Fitting an antibody to a polyketide cyclase

The site on this polyketide cyclase, from an unclassified Mycobacterium, poses a problem of mixed chemistry. Acidic and basic side chains sit side by side on its strands, next to valines, threonines and a short loop. An antibody has to cover the greasy parts while accommodating polar groups that are costly to take out of water.

The target sequence: MVEPVVVEHSRSMSVGVEDAFHGTLMMDVPAVFHRWYGPFPPIRQVLNEPNKWGTVGQTRTLKMAGGGSTLEELTKVDAPHCFAYHVGNIKGPLSLAASGIDGEFEFTPADTGTKTTWRWTVYPRSALTRPAVAMLGKAWHGWARQALDELSERLVH

The starting antibody Fv: VH: QVQLVQSGGEVKKPGASVKVSCKASGYLSENDVISWVRQAPGQGLEWMGWILVLNGNTKYAQKVQGRVSMTIDTHTSTANMELRSLRSDDTAVYYCAKGHLILHRGKYYSTVDVWGQGTTVTVSS VL: DVVMTQSPLSLPVTLGQPASISCRSSQSLFNPNIRSLLSWFQQRPGQSPRRLIYKVSKRDSGVPDRFSGSGSGTDFTLKISRVEAEDVGVYYCMQSAYLPLTFGGGTKVEIK

Folding the sequences together gives this model.
Amino acid sequence: MVEPVVVEHSRSMSVGVEDAFHGTLMMDVPAVFHRWYGPFPPIRQVLNEPNKWGTVGQTRTLKMAGGGSTLEELTKVDAPHCFAYHVGNIKGPLSLAASGIDGEFEFTPADTGTKTTWRWTVYPRSALTRPAVAMLGKAWHGWARQALDELSERLVH
Amino acid sequence: QVQLVQSGGEVKKPGASVKVSCKASGYLSENDVISWVRQAPGQGLEWMGWILVLNGNTKYAQKVQGRVSMTIDTHTSTANMELRSLRSDDTAVYYCAKGHLILHRGKYYSTVDVWGQGTTVTVSS
Amino acid sequence: DVVMTQSPLSLPVTLGQPASISCRSSQSLFNPNIRSLLSWFQQRPGQSPRRLIYKVSKRDSGVPDRFSGSGSGTDFTLKISRVEAEDVGVYYCMQSAYLPLTFGGGTKVEIK
């Protein structure tokens, strides 16, 4: 069994935990992920999203620039504390290195708002691909910062 | 902070049935799970089963399988547990508890997060 | 069924001193995706249980930082760094990694 690569990034948000949770869960994904960051493409579309996104077992499809896609499935929804999802059916360059990703958002009260933590656990396809996944994980931190900064702006407007 | 408020205590004879209700102070989400746990006098905690708000599916502990029914009324945010064919060793405090649903590789798991105040059921002849 | 074994069964402690409670499972609770689903509950005299710790080591909201949890695999520990009078009660571990959910037998903490 190959050891997964775990990465996370935290940011302070100027809203309470209920608003941070709901705004993150219901974010406009293409608007938040509208830019390239190194190997990480913008997300162009969200397809097959249920009318009321937020129930364990629901799925949606994300389409990225460059033709890639993923299937997201909600795996845990514990409002307002956290939600988690699995990223599978990966199509595109990442599929060569990783078989899946578990994502989680955690929301912790803070004096001036909420600490939002975004974490990925990336499962390499093999020991041979793990170094490439680890390098992507290093780049991931900048992408996550870019995304959470964008999300922060949208939570207050 | 969801609070769980349970129905009052009951005294029953062997062979009877008891229904314990558990009302959530807020809305029960499809992501919630209601577990039932009992505690015999001077004893530890025994999980009896759960019901998923998502779809009403239940899992029961083997010791009470066939004698227990669990239901949820989402309109009133009330869970009910019925235990039939009561025996003296069913004397216990019965707790409802709310947890959140976790899906992993097609299987459901639940935490136990918050507890009701308990309902004393006494079975005596 | 996963058997959860707690020790000690009774734990008399002096106020202000540390306390340590052990919980051992009959099989590993490790799951790389959902982590070990091991929780600790406090039941004060005459009250319902209250969750203290979840996911082995995470403190629940409102739980004092003198409570800490640790462990992995089959061996888990709840520590109270400085016991206070309100800590009297019975402490239970619980696993939710396998059905049925199972609890330890309890550890009664009391002031000597």
């Amino acid at each position: 069994m190959v050891e997964p690569v775990v990465v996370e990034h935290s940011r302070s948000m100027s809203v309470g935990v209920e608003d941070a949770f709901h705004g993150t869960l219901m974010m406009d994904v293409p608007a938040v992920f509208h830019r390239w960051y190194g190997p990480f493409p913008p997300i162009r579309q969200v397809l097959n999203e249920p009318n009321k996104w937020g129930t364990v077992g629901q799925t949606r499809t994300l389409k990225m620039a460059g033709g890639g896609s993923t299937l997201e499935e909600l795996t845990k929804v514990d409002a307002p504390h956290c939600f988690a999802y699995h990223v599978g059916n990966i199509k595109g360059p990442l599929s060569l290195a990783a078989s899946g990703i578990d994502g989680e958002f955690e929301f912790t009260p803070a004096d001036t708002g909420t600490k939002t933590t975004w974490r990925w656990t990336v499962y390499p396809r093999s020991a041979l691909t793990r170094p490439a996944v680890a390098m992507l994980g290093k780049a991931w931190h900048g992408w996550a910062r870019q995304a959470l900064d964008e999300l922060s702006e949208r939570l207050v407007h | 902070q969801v609070q769980l408020v349970q129905s009052g205590g009951e005294v029953k004879k062997p062979g009877a049935s008891v229904k314990v209700s558990c009302k959530a102070s807020g809305y029960l989400s499809e992501n919630d799970v209601i577990s039932w746990v009992r505690q015999a006098p001077g004893q530890g905690l025994e999980w009896m089963g759960w019901i998923l708000v998502l779809n009403g599916n239940t899992k029961y502990a083997q010791k009470v399988q066939g004698r227990v029914s669990m239901t949820i009324d989402t309109h009133t945010s009330t869970a009910n547990m019925e235990l039939r064919s009561l025996r003296s060793d069913d004397t216990a405090v019965y707790y409802c508890a709310k947890g959140h649903l976790i899906l992993h590789r097609g299987k459901y798991y639940s935490t136990v997060d918050v507890w009701g105040q308990g309902t004393t059921v006494t079975v005596s002849s | 069924d996963v058997v959860m074994t707690q020790s000690p069964l009774s734990l008399p402690v002096t106020l202000g001193q540390p306390a340590s409670i052990s919980c051992r499972s009959s099989q590993s609770l490790f799951n790389p995706n959902i982590r070990s689903l091991l929780s600790w509950f406090q039941q004060r005299p005459g009250q319902s249980p209250r969750r203290l710790i979840y996911k082995v080591s995470k403190r629940d909201s409102g739980v004092p930082d003198r409570f800490s949890g640790s462990g992995s695999g089959t061996d888990f520990t709840l520590k109270i760094s400085r016991v206070e009078a309100e800590d009297v009660g019975v402490y239970y571990c619980m696993q939710s990694a396998y059905l049925p959910l199972t609890f330890g037998g309890g550890t009664k903490v009391e002031i000597k």

Residues are numbered sequentially along each chain, not by an antibody scheme. Every structure and outcome here is a computed prediction, untested by experiment. Each round changes one residue in the template, the best design so far.

Round 1. Tryptophan goes in place of heavy Tyr108, a CDR-H3 residue with no steady hold on the target. The result is a large predicted loss, and no reliable pose emerges. Contacts do not explain this, though the larger ring may disturb the loop's shape.

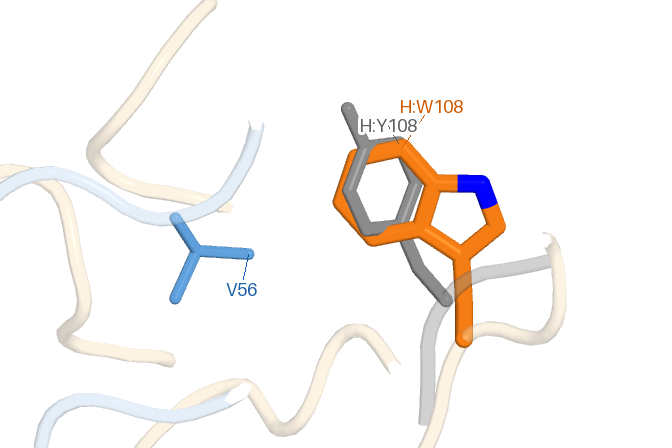
Tryptophan in place of heavy Tyr108, overlaid on the template's pose near target Val56, with the old side chain gray, the new one orange and the target blue. These views use one predicted model apiece and draw its polar contacts as dashes; some don't hold up in repeat predictions, and the text doesn't count them.

Round 2. Threonine stands in for heavy Asn31 of CDR-H1, which hydrogen bonds to the backbone of target Gly54 and Val56 and rests against Thr55 and Val77. The predicted loss is large, and the antibody's placement becomes uncertain. Threonine is polar too, but its short, branched side chain probably cannot reproduce the amide's bonds.

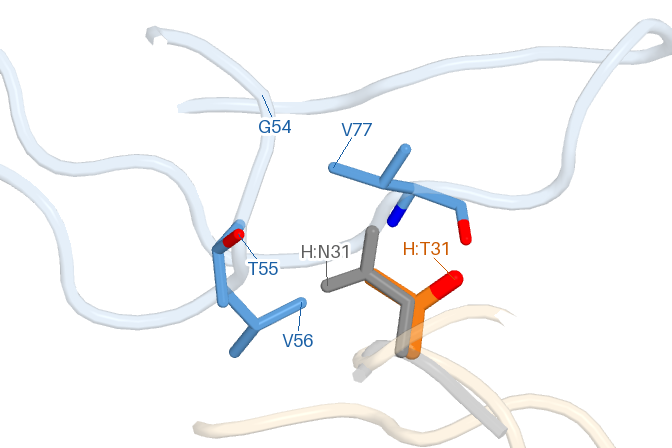
Threonine in place of heavy Asn31, overlaid beside target Gly54, Thr55, Val56 and Val77.

Round 3. Aspartate replaces heavy His100 in CDR-H3, which lies against target Lys76 and Asp78 and hydrogen bonds to the latter. The prediction hardly moves, so the template stays. Aspartate touches both residues but trades the hydrogen bond for a like charge near Asp78. Meanwhile, a similar repulsion between heavy Asp113 and target Asp78 disappears, which may offset the cost.

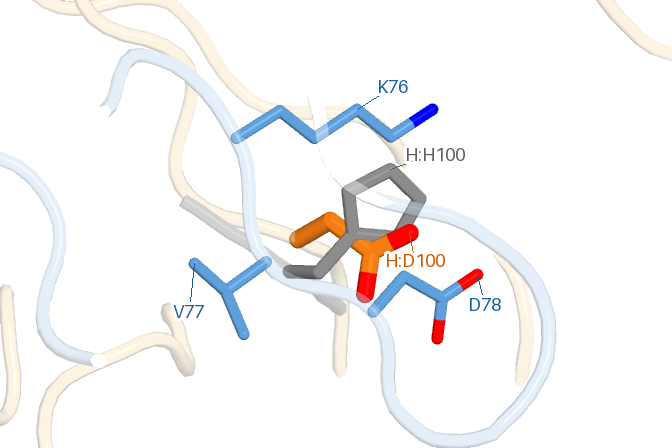
Aspartate in place of heavy His100, with target Lys76, Val77 and Asp78.

Round 4. Isoleucine takes the place of light Pro32, a CDR-L1 residue that just grazes target Tyr123. A predicted gain follows, and this becomes the template. Isoleucine makes no steady contact, and neighboring light Asn33 loses its hydrogen bond to Tyr123, so the contacts offer no explanation. Removing proline's rigid ring may let the loop settle differently.

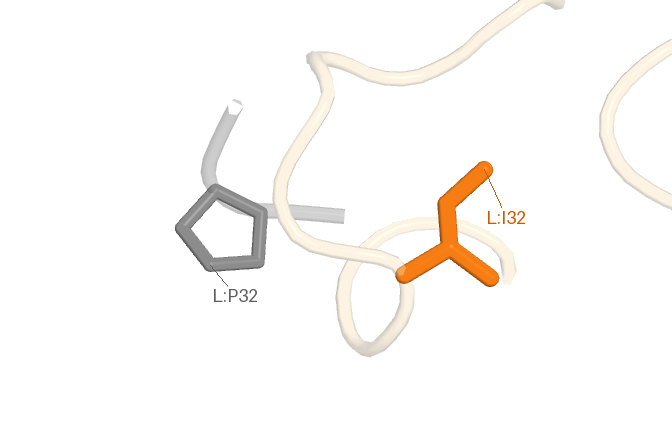
Isoleucine in place of light Pro32, with the old binder overlaid on the new pose and no target residue close enough to draw.

Round 5. Alanine goes in place of heavy Ile102, which leans on target Lys76 from CDR-H3. This brings a large predicted loss, with no dependable pose. Lysine has a long hydrocarbon stem beneath its charge, and a lone methyl group is probably too small to cover it.

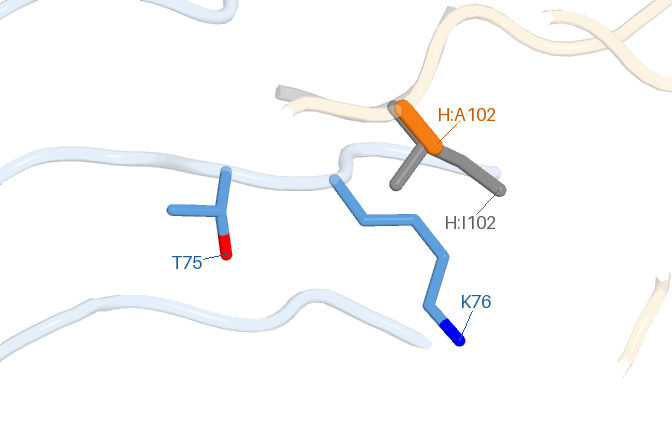
Alanine in place of heavy Ile102, overlaid beside target Thr75 and Lys76.

Round 6. The same heavy Ile102, still against target Lys76, becomes aspartate. Again the predicted loss is large and the pose uncertain. An acid might seem a natural partner for lysine, but both substitutions suggest that nonpolar bulk is what counts here.

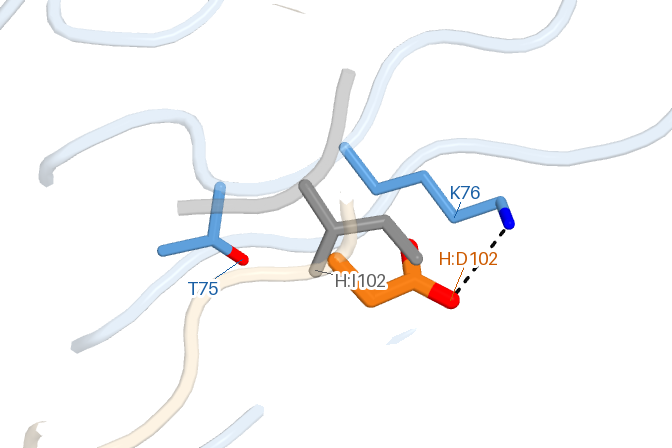
Aspartate in place of heavy Ile102, with target Thr75 and Lys76.

Round 7. Glycine replaces heavy Asn31, which in this template bonds to the backbone of target Gly54 and Val56 and touches Val77. The model returns a large loss and cannot place the antibody with confidence. Glycine and threonine both lack asparagine's amide, which points to that group as an anchor on the target loop.

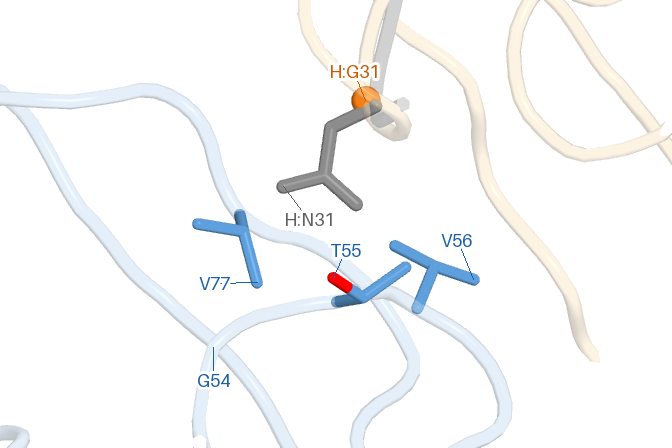
Glycine in place of heavy Asn31, overlaid beside target Gly54, Thr55, Val56 and Val77.

Round 8. Leucine goes in place of heavy His100, which now touches target Lys76 and Asp78 without a hydrogen bond. The mutation yields a predicted gain and joins light Ile32 in the template. Leucine rests against Asp78 and adds no polar bond. It may simply fit better than the ring, while costing less to remove from water.

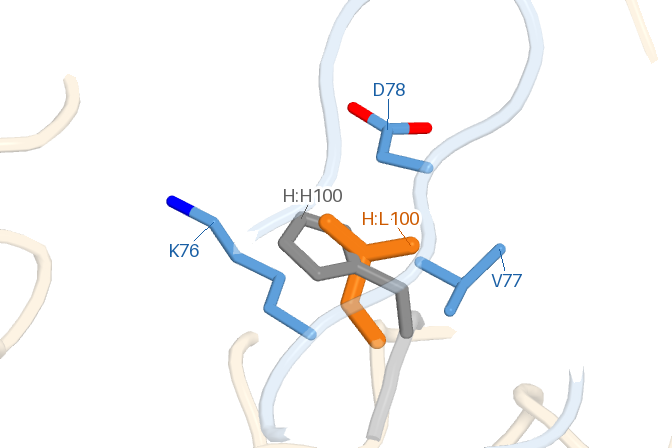
Leucine in place of heavy His100, with target Lys76, Val77 and Asp78.

Round 9. Glutamine substitutes for heavy Leu103, a CDR-H3 residue whose side chain meets target Val56 and Glu73 while its backbone hydrogen bonds to that of Thr75. A large predicted loss results, leaving no trustworthy pose. A polar amide is probably a poor cover for the valine, and the backbone pairing may depend on that fit.

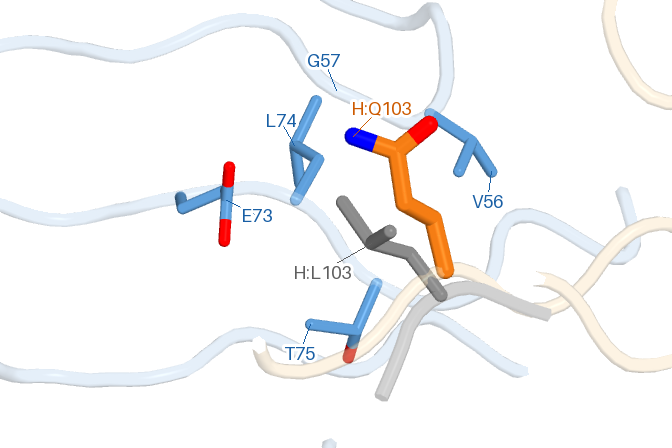
Glutamine in place of heavy Leu103, overlaid beside target Val56, Gly57, Glu73, Leu74 and Thr75.

Round 10. Phenylalanine takes its turn at heavy Leu103, with the same target partners, Val56, Glu73 and Thr75, at stake. It too gives a large predicted loss. Yet the ring keeps those contacts, including the backbone bond, and also reaches target Gly57. The contacts alone do not account for the loss, but leucine's size and shape may matter as much as its greasiness.

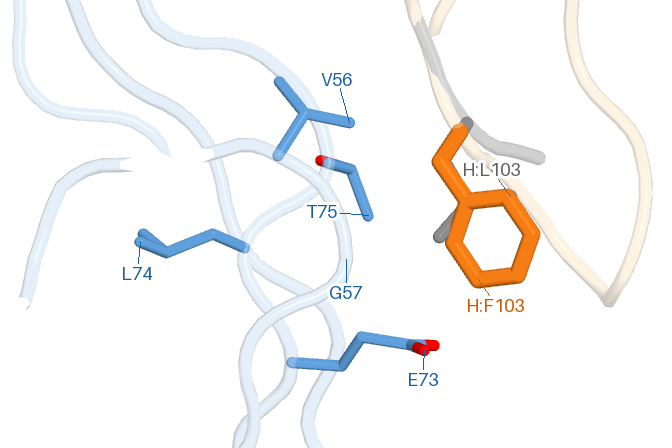
Phenylalanine in place of heavy Leu103, with target Val56, Gly57, Glu73, Leu74 and Thr75.

Round 11. Threonine goes in place of light Ala97 in CDR-L3, which makes no lasting contact with the target. The predicted loss is large. Threonine also stays clear of the target, while heavy Asn31 picks up target Val56 and light Ile32 picks up target Met1. Neither explains the result, so the cause may lie in how the antibody's own loops fit together.

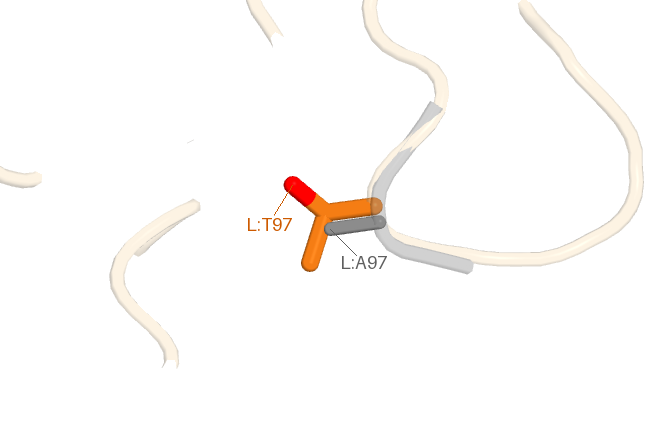
Threonine in place of light Ala97, with no target residue close enough to draw.

Round 12. Glutamine replaces heavy Leu54 of CDR-H2, which only brushes target Thr55 and Val56. The outcome is a predicted gain, and the mutation is carried forward. Glutamine settles against Thr55 and hydrogen bonds to the backbone of Val56. Heavy Asn31 also comes to rest on Val56, while heavy Glu30 stops leaning on Thr55. The likely benefit is an amide that can satisfy exposed backbone, which leucine's side chain cannot do.

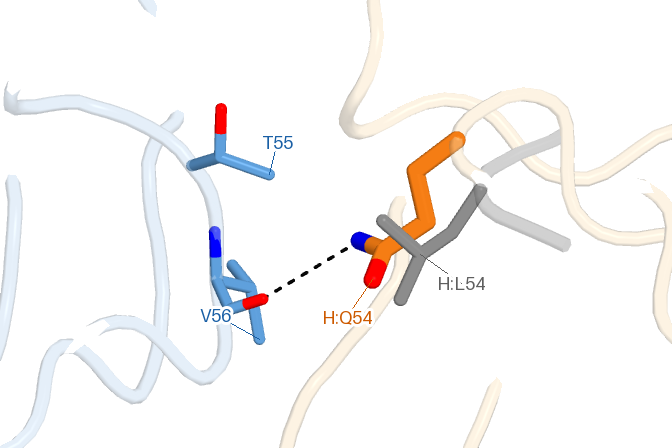
Glutamine in place of heavy Leu54, with target Thr55 and Val56.

Round 13. Arginine goes in place of heavy Leu100, which in the current template touches both target Lys76 and Asp78. This produces a large predicted loss and no settled pose. Arginine could in principle pair with Asp78, but it is long and would bring positive charge close to Lys76. Since aspartate was tolerated earlier, charge as such is unlikely to be the whole problem.

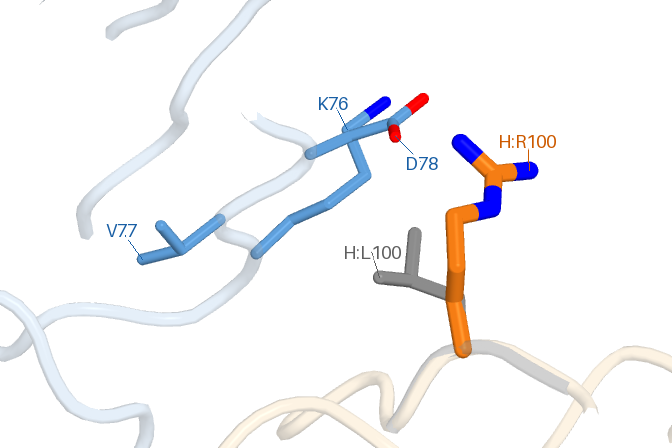
Arginine in place of heavy Leu100, overlaid beside target Lys76, Val77 and Asp78.

Round 14. Serine replaces heavy His104, a CDR-H3 residue without a steady target contact. The prediction is essentially unchanged, and the template keeps histidine. Serine finds no partner either, suggesting that this side chain contributes little to the interface.

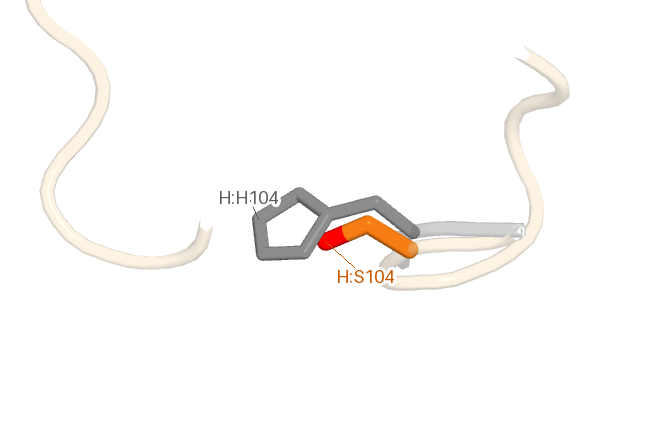
Serine in place of heavy His104, with no target residue close enough to draw.

Round 15. Phenylalanine goes in place of heavy Leu100, the residue against target Lys76 and Asp78. A predicted loss follows, milder than with arginine. The ring touches the same two residues, so the difference probably lies in fit, with a compact side chain suiting the space better.

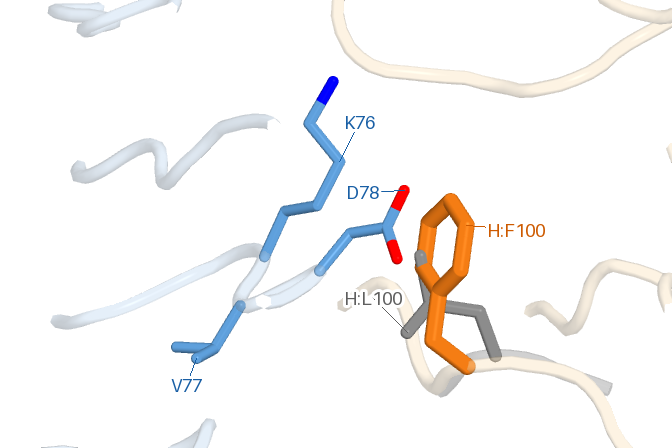
Phenylalanine in place of heavy Leu100, with target Lys76, Val77 and Asp78.

The best design overall is the template from round 12, carrying light Ile32, heavy Leu100 and heavy Gln54. It shows a large predicted gain over the start, and its interface is modelled with confidence.

The final sequence: VH: QVQLVQSGGEVKKPGASVKVSCKASGYLSENDVISWVRQAPGQGLEWMGWILVQNGNTKYAQKVQGRVSMTIDTHTSTANMELRSLRSDDTAVYYCAKGLLILHRGKYYSTVDVWGQGTTVTVSS VL: DVVMTQSPLSLPVTLGQPASISCRSSQSLFNINIRSLLSWFQQRPGQSPRRLIYKVSKRDSGVPDRFSGSGSGTDFTLKISRVEAEDVGVYYCMQSAYLPLTFGGGTKVEIK

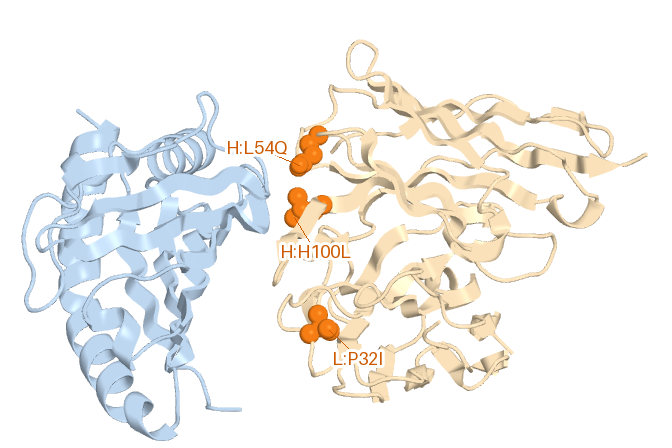
The final complex, with the target pale blue, the antibody pale orange and the side chains that differ from the start as orange spheres.

For this target, the predictions favor an interface carried by the heavy chain. Along the target loop from Gly54 to Val56, they favor amides that reach the backbone: heavy Asn31 and Gln54. On the neighboring strand, they favor medium-sized aliphatic side chains even against charged residues: heavy Leu100 on target Lys76 and Asp78, heavy Ile102 on Lys76, and heavy Leu103 on Glu73 and Thr75, where it also pairs backbone to backbone. Heavy Leu101 covers target Val56 and heavy Arg105 forms a salt bridge with target Asp102, though neither was varied.

The predictions argue against removing the amide at heavy 31, shrinking heavy 102, or putting glutamine or phenylalanine at heavy 103. They also discourage the obvious charge partners, aspartate at heavy 102 and arginine at heavy 100. Positions without steady target contact need care too: isoleucine is favored over proline at light 32, while enlarging heavy Tyr108 or light Ala97 brings large predicted losses.